Interface mutations in a minibinder against ribosomal protein bS20

The target was small ribosomal subunit protein bS20 from Acidobacteriota.

Target sequence: MANHKSAAKKAAHDVEARLRNRANRSTMKSAIKRFLVAVATGNKAEATTLLPKTLGVVDKACRKGVLHKNAANRYKSRLTLKVNGLA

Starting binder: MRQEIFNMLEYIIKGAIAEGYTPEELREDALFKDTINMGLDVLMPFAPAEYHEEYKAIAAEVVEEVLNAQ

A model of the two together, with the target as the first chain:
Amino acid sequence: MANHKSAAKKAAHDVEARLRNRANRSTMKSAIKRFLVAVATGNKAEATTLLPKTLGVVDKACRKGVLHKNAANRYKSRLTLKVNGLA
Amino acid sequence: MRQEIFNMLEYIIKGAIAEGYTPEELREDALFKDTINMGLDVLMPFAPAEYHEEYKAIAAEVVEEVLNAQ
Repeated sequence: MANHKSAAKKAAHDVEARLRNRANRSTMKSAIKRFLVAVATGNKAEATTLLPKTLGVVDKACRKGVLHKNAANRYKSRLTLKVNGLA
Repeated sequence: MRQEIFNMLEYIIKGAIAEGYTPEELREDALFKDTINMGLDVLMPFAPAEYHEEYKAIAAEVVEEVLNAQ
């Protein structure tokens, strides 16, 4: 098998992996931004509704290697505690 | 990284303003300040730890920049 053909296929896969990782980070940031607006405005009902999706997005980022497990766990705990603390 | 910080914090600030808060209220609101910190904390794992204090200073500048533009 020609090395340059294998290298071209590998280069295409590397580009796809970078795009997927960027998309995964963007999805996580978008979900968290929407959740944080609800928190900032004291909207417990909306924050509670968004929380399961937001936690799932953080978990997904951890599984994809975008976020270290310890960071993901601390962030999820902080998100949950913040919602529980709203009036 | 400044652009990512700006995008995150502007979204939060503009969302709060759309709900009826004023920039002056937000500057003194403990819930808003904590929420800004939570938004920044999302971005910190993607940056080298040696830059985290610089990014906190940038976040403070961005918050003032966005609030002053309202």

All structures and outcomes below were computed predictions, not laboratory measurements.

1. N7->F and L31->Y were applied to the starting binder, the initial template (the best design so far). N7 had grazed target K33, and L31 had rested against target V39 and L86. In silico, the pair looked like a large downgrade. No reliable pose emerged, so neither aromatic substitution could be singled out.

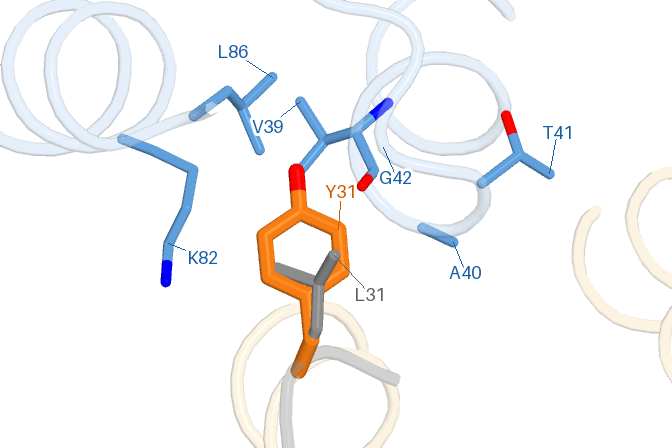
L31->Y overlaid on the template pose, with the old side chain gray, the new one orange, and target V39, A40, K82 and L86 among the blue residues. Throughout, dashed lines are the polar contacts of just the one model drawn; the text counts only contacts that most of the models share.

2. D29->V changed a binder loop residue that had no steady target contact. The variant was predicted to bind far less tightly than the template. It could not be placed with confidence; valine may have disfavored the loop conformation that positions helix 3.

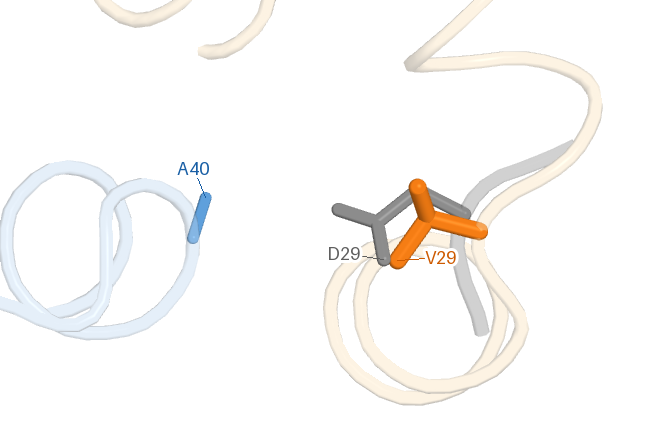
D29->V overlaid on the template pose, with target A40.

3. A16->Y enlarged a helix 1 residue that had only brushed target T41. Swapping in tyrosine gave a much weaker predicted binder. No dependable pose resulted, possibly because the ring was hard to accommodate in the existing arrangement.

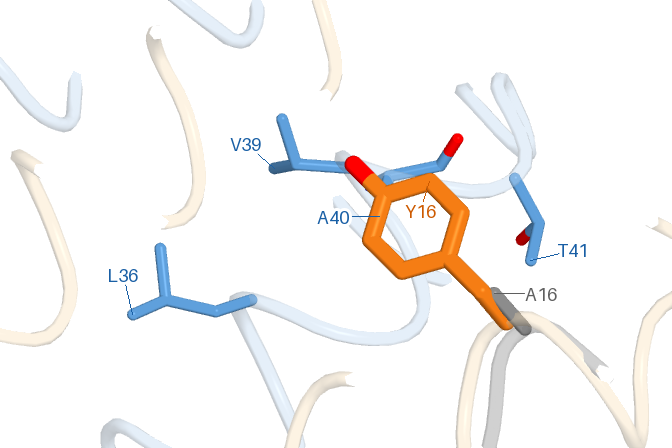
A16->Y overlaid on the template pose, with target L36, V39, A40 and T41.

4. V42->I and F46->A altered helix 3, where V42 had contacted target I32 and Y75, and F46 had covered target R25, M28 and V66. Computationally, this was a large downgrade. The pose became uncertain, which could reflect the lost aromatic surface, crowding by isoleucine, or both.

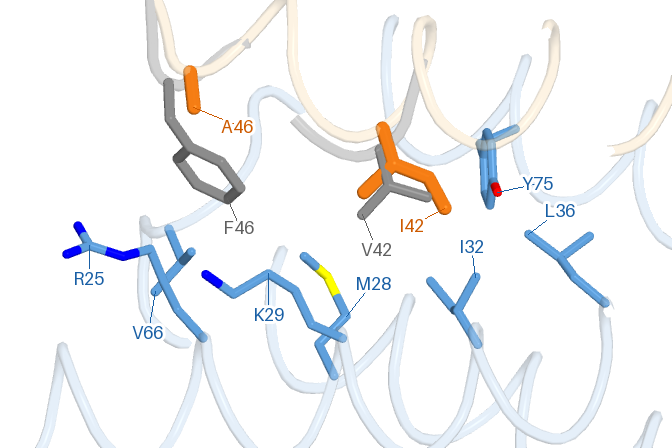
V42->I and F46->A overlaid on the template pose, with target R25, M28, I32, V66 and Y75.

5. E19->N put a shorter, neutral side chain at a helix 1 position lying against target T41. The variant was predicted to bind more tightly and became the template. N19 kept the same partner, so the contacts did not explain the gain.

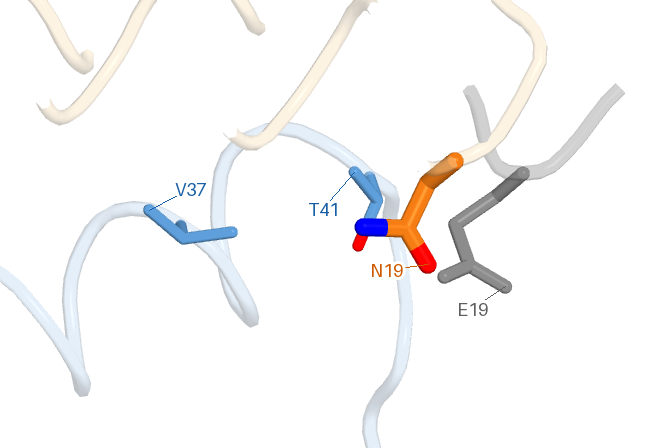
E19->N with target V37 and T41.

6. M38->L changed a helix 3 residue that had nestled among target L36, R78, L79 and K82, with a backbone hydrogen bond to target Y75. Introducing leucine gave a stronger predicted binder, which was carried forward. L38 kept these contacts except L79, and binder D41 gained packing against target R78. The less flexible leucine may have fitted this largely nonpolar site at a lower entropic cost.

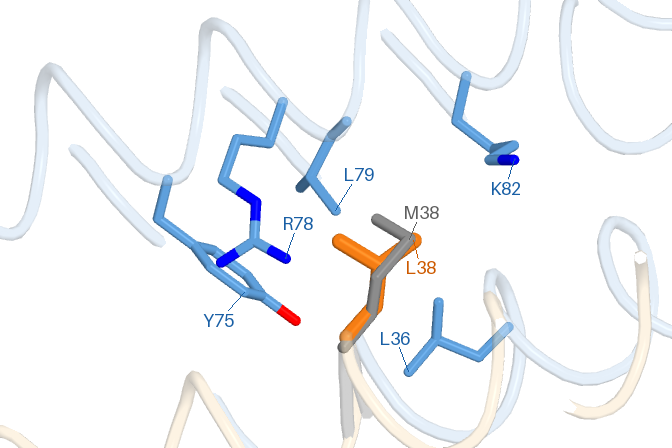
M38->L with target L36, Y75, R78, L79 and K82.

7. A16->Y was applied to the updated template, in which A16 lightly touched target V37 and T41. In silico, it looked like a downgrade. The pose shifted: Y16 met target A40, and binder N19 and T35 gained hydrogen bonds, but binder Y11, Y21 and L31 lost contact with target V37, T41 and V39, respectively. Making room for the ring apparently cost packing elsewhere.

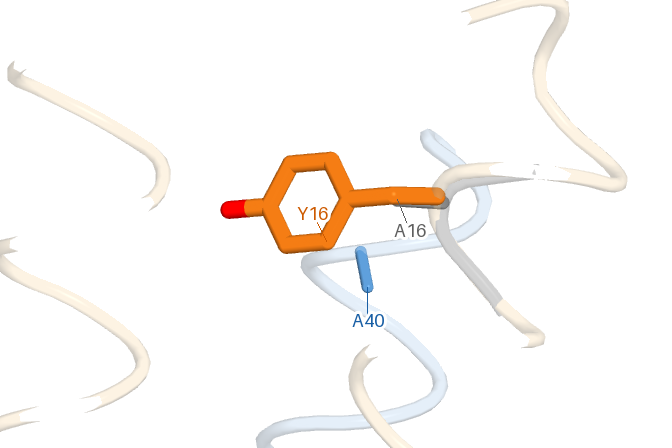
A16->Y with target A40, the old binder overlaid on the new pose.

8. Y11->E and G15->L altered helix 1, where Y11 had lain across target K33, R34 and V37, and G15 had just reached V37. The variant was predicted to bind far less tightly than the template. No credible pose was found. Either the missing ring or the added bulk at position 15 could have been responsible.

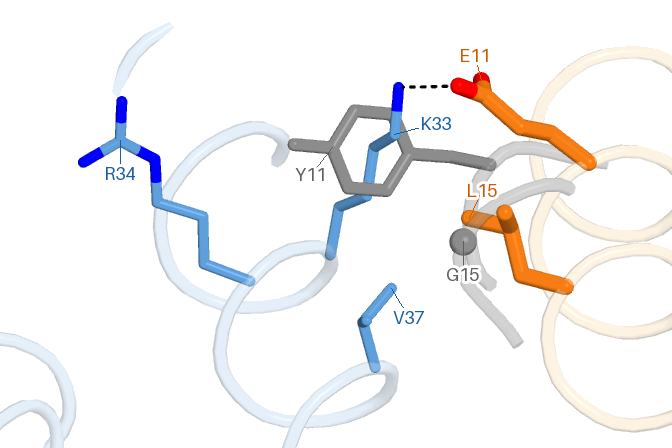
Y11->E and G15->L with target K33, R34 and V37.

9. P45->S replaced a helix 3 proline that had contacted target L67 and A71. Swapping in serine left a weaker predicted binder. S45 lay against target Y75 instead, and binder E4 lost a salt bridge to target R25. The new contact seemingly did not compensate for these losses in this template.

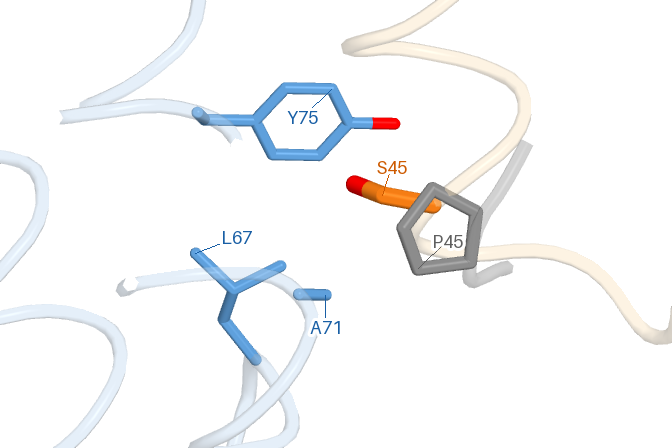
P45->S with target L67, A71 and Y75.

10. L31->A was combined with P45->S. In helix 3, L31 had touched target V39, A40 and L86, and P45 had touched target L67 and A71. Computationally, the pair was a large upgrade, and it became the template. In a shifted pose, binder T35 and the A31 backbone hydrogen-bonded to target K82, as did binder S45 and the D41 backbone to target Y75. Binder Y11 lost packing against target K33 and V37, and E4 again lost its bridge to target R25. Since P45->S alone had been unfavorable, L31->A appeared to make the difference, perhaps by letting the helix reseat.

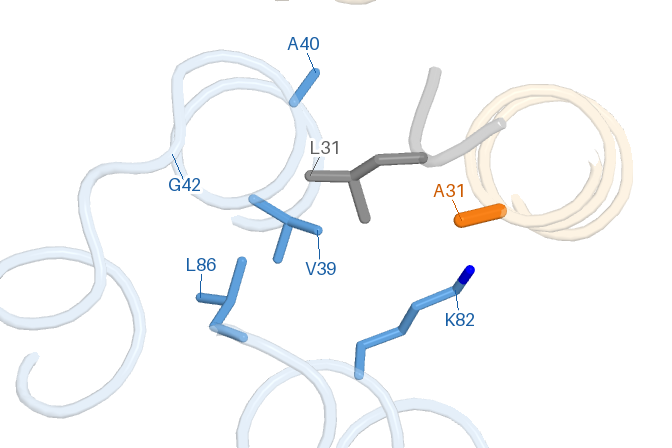
L31->A with target V39, A40, G42, K82 and L86.

11. E4->Q and A31->Y changed a helix 1 glutamate salt-bridged to target K29 and the alanine whose backbone bonded to target K82. The variant was predicted to bind more tightly, and both mutations were kept. Q4 only skimmed K29. Y31 retained the backbone bond, added a hydrogen bond to the K82 backbone and spread over target V39, K82, G85 and L86. This coverage plausibly helped, although the mutations were not separated. Tyrosine's poor showing in variant 1 may have reflected N7->F or the earlier pose.

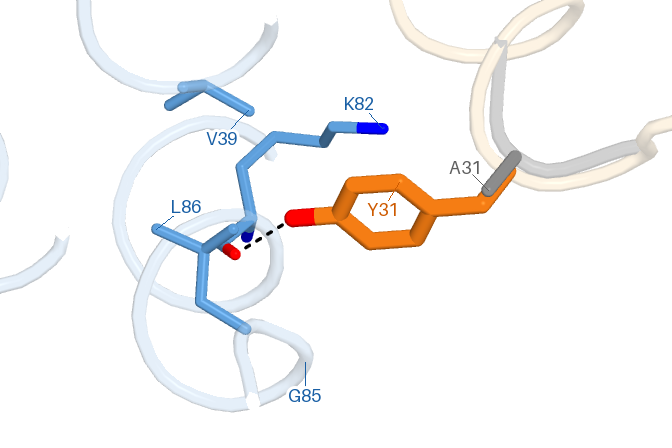
A31->Y with target V39, K82, G85 and L86.

12. I12->E changed a helix 1 residue seated against target L36 and V37. Introducing glutamate gave a much weaker predicted binder. The complex could not be modelled reliably, probably because burying a charge against nonpolar side chains is costly.

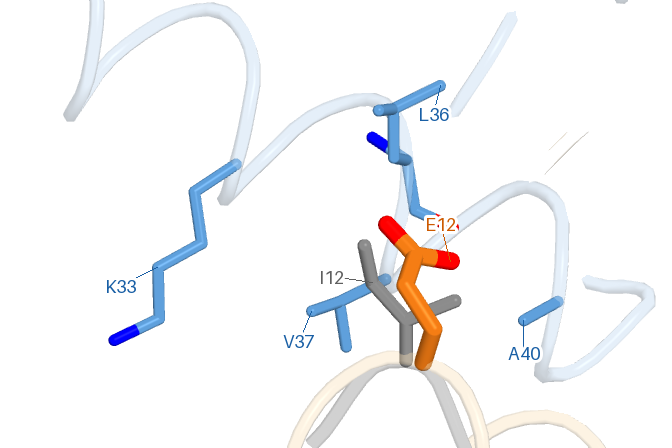
I12->E overlaid on the template pose, with target K33, L36, V37 and A40.

13. D34->T and V42->L altered helix 3. D34 had formed a salt bridge with target K82, while V42 had contacted target K29, I32 and Y75, its backbone bonding to Y75. In silico, the pair looked like a large downgrade. T34 made only a hydrogen bond to K82. L42 additionally reached target M28, but binder positions 41 and 42 lost their backbone bonds to Y75. The lost charge pair, displacement by the larger leucine, or both may have been responsible.

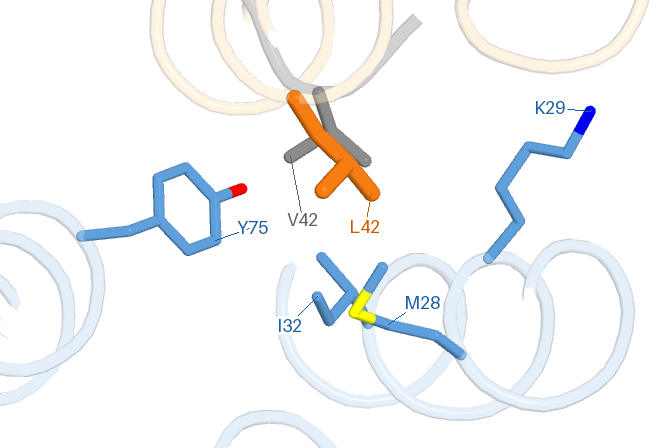
V42->L with target M28, K29, I32 and Y75.

14. Y31->Q replaced the ring lying over target V39, K82, G85 and L86. The variant was predicted to bind far less tightly than the template. Q31 kept only the bond from its own backbone to K82, and binder L38 lost contact with target L79. This suggested that a flexible amide could not reproduce the tyrosine's packing and hydrogen bonding.

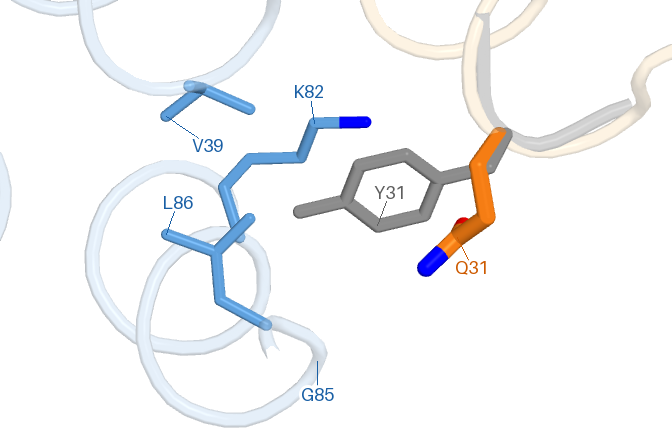
Y31->Q with target V39, K82, G85 and L86.

15. I12->G and S45->W changed the isoleucine against target L36 and V37 and the serine hydrogen-bonded to target Y75. Swapping in both left a much weaker predicted binder. W45 contacted target I32, A61, V66, L67 and Y75 but lacked the hydrogen bond, while G12 merely grazed target A40 and T41. Glycine may have removed an anchor and loosened helix 1, although tryptophan could also have contributed.

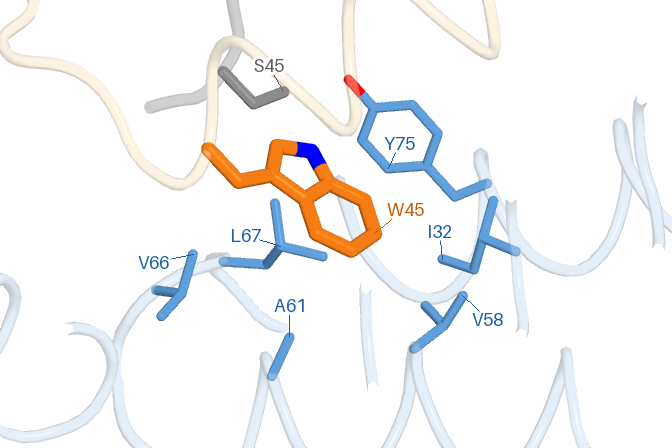
S45->W with target I32, V58, A61, V66, L67 and Y75.

16. L38->E and F46->Q altered helix 3, where L38 had sat among target L36, Y75, R78, L79 and K82, and F46 against target R25, M28, K29 and L67. Computationally, this was a large downgrade. No trustworthy pose remained. Despite the nearby positive charges, one or both sites probably needed nonpolar surface.

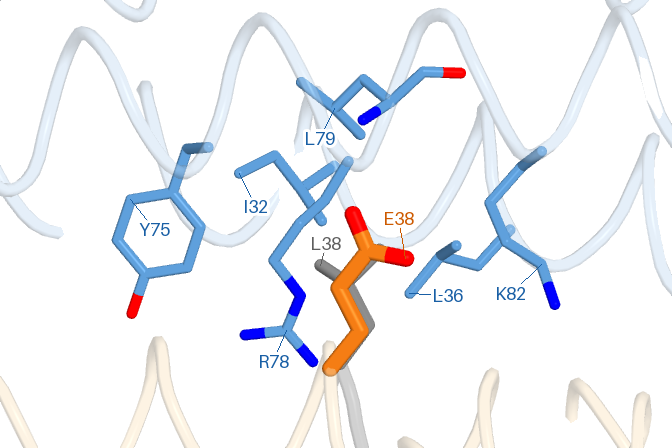
L38->E overlaid on the template pose, with target L36, Y75, R78, L79 and K82.

The best design was variant 11, which was predicted to bind far better than the start. It carried E4->Q, E19->N, L31->Y, M38->L and P45->S.

Final binder: MRQQIFNMLEYIIKGAIANGYTPEELREDAYFKDTINLGLDVLMSFAPAEYHEEYKAIAAEVVEEVLNAQ

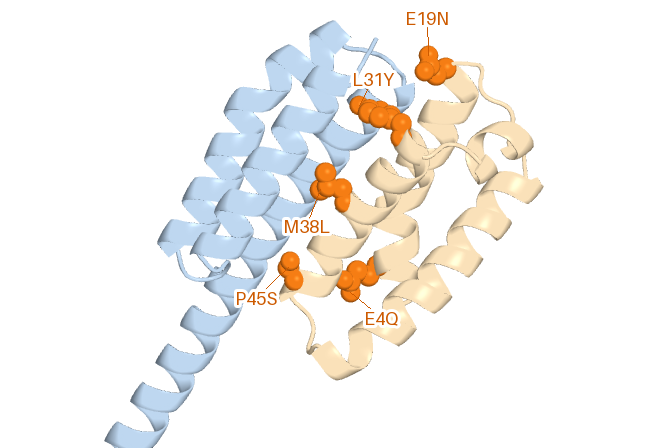
The final complex, with the target pale blue, the binder pale orange and the side chains that differ from the start as orange spheres.

Overall, the predictions favored nonpolar binder side chains against the target's helices: isoleucine at 12 on target L36 and V37, leucine at 38 between target L36 and Y75, and tyrosine at 31 over target V39 and L86. Valine at 42 and phenylalanine at 46 extended this surface toward target I32 and M28, though both were changed only in paired mutations.

The favored polar contacts centered on target Y75, R78 and K82, with salt bridges from binder D34 and D41 and hydrogen bonds from binder T35 and S45. Serine at 45 was favored only alongside a change at 31, and asparagine was preferred to glutamate at 19.

The predictions argued against glutamate at binder position 12, tyrosine at 16, glutamine at 31 and valine at loop position 29. Paired mutations that stripped nonpolar bulk from 11, 12, 38 or 46 also fared poorly, even where new contacts formed elsewhere.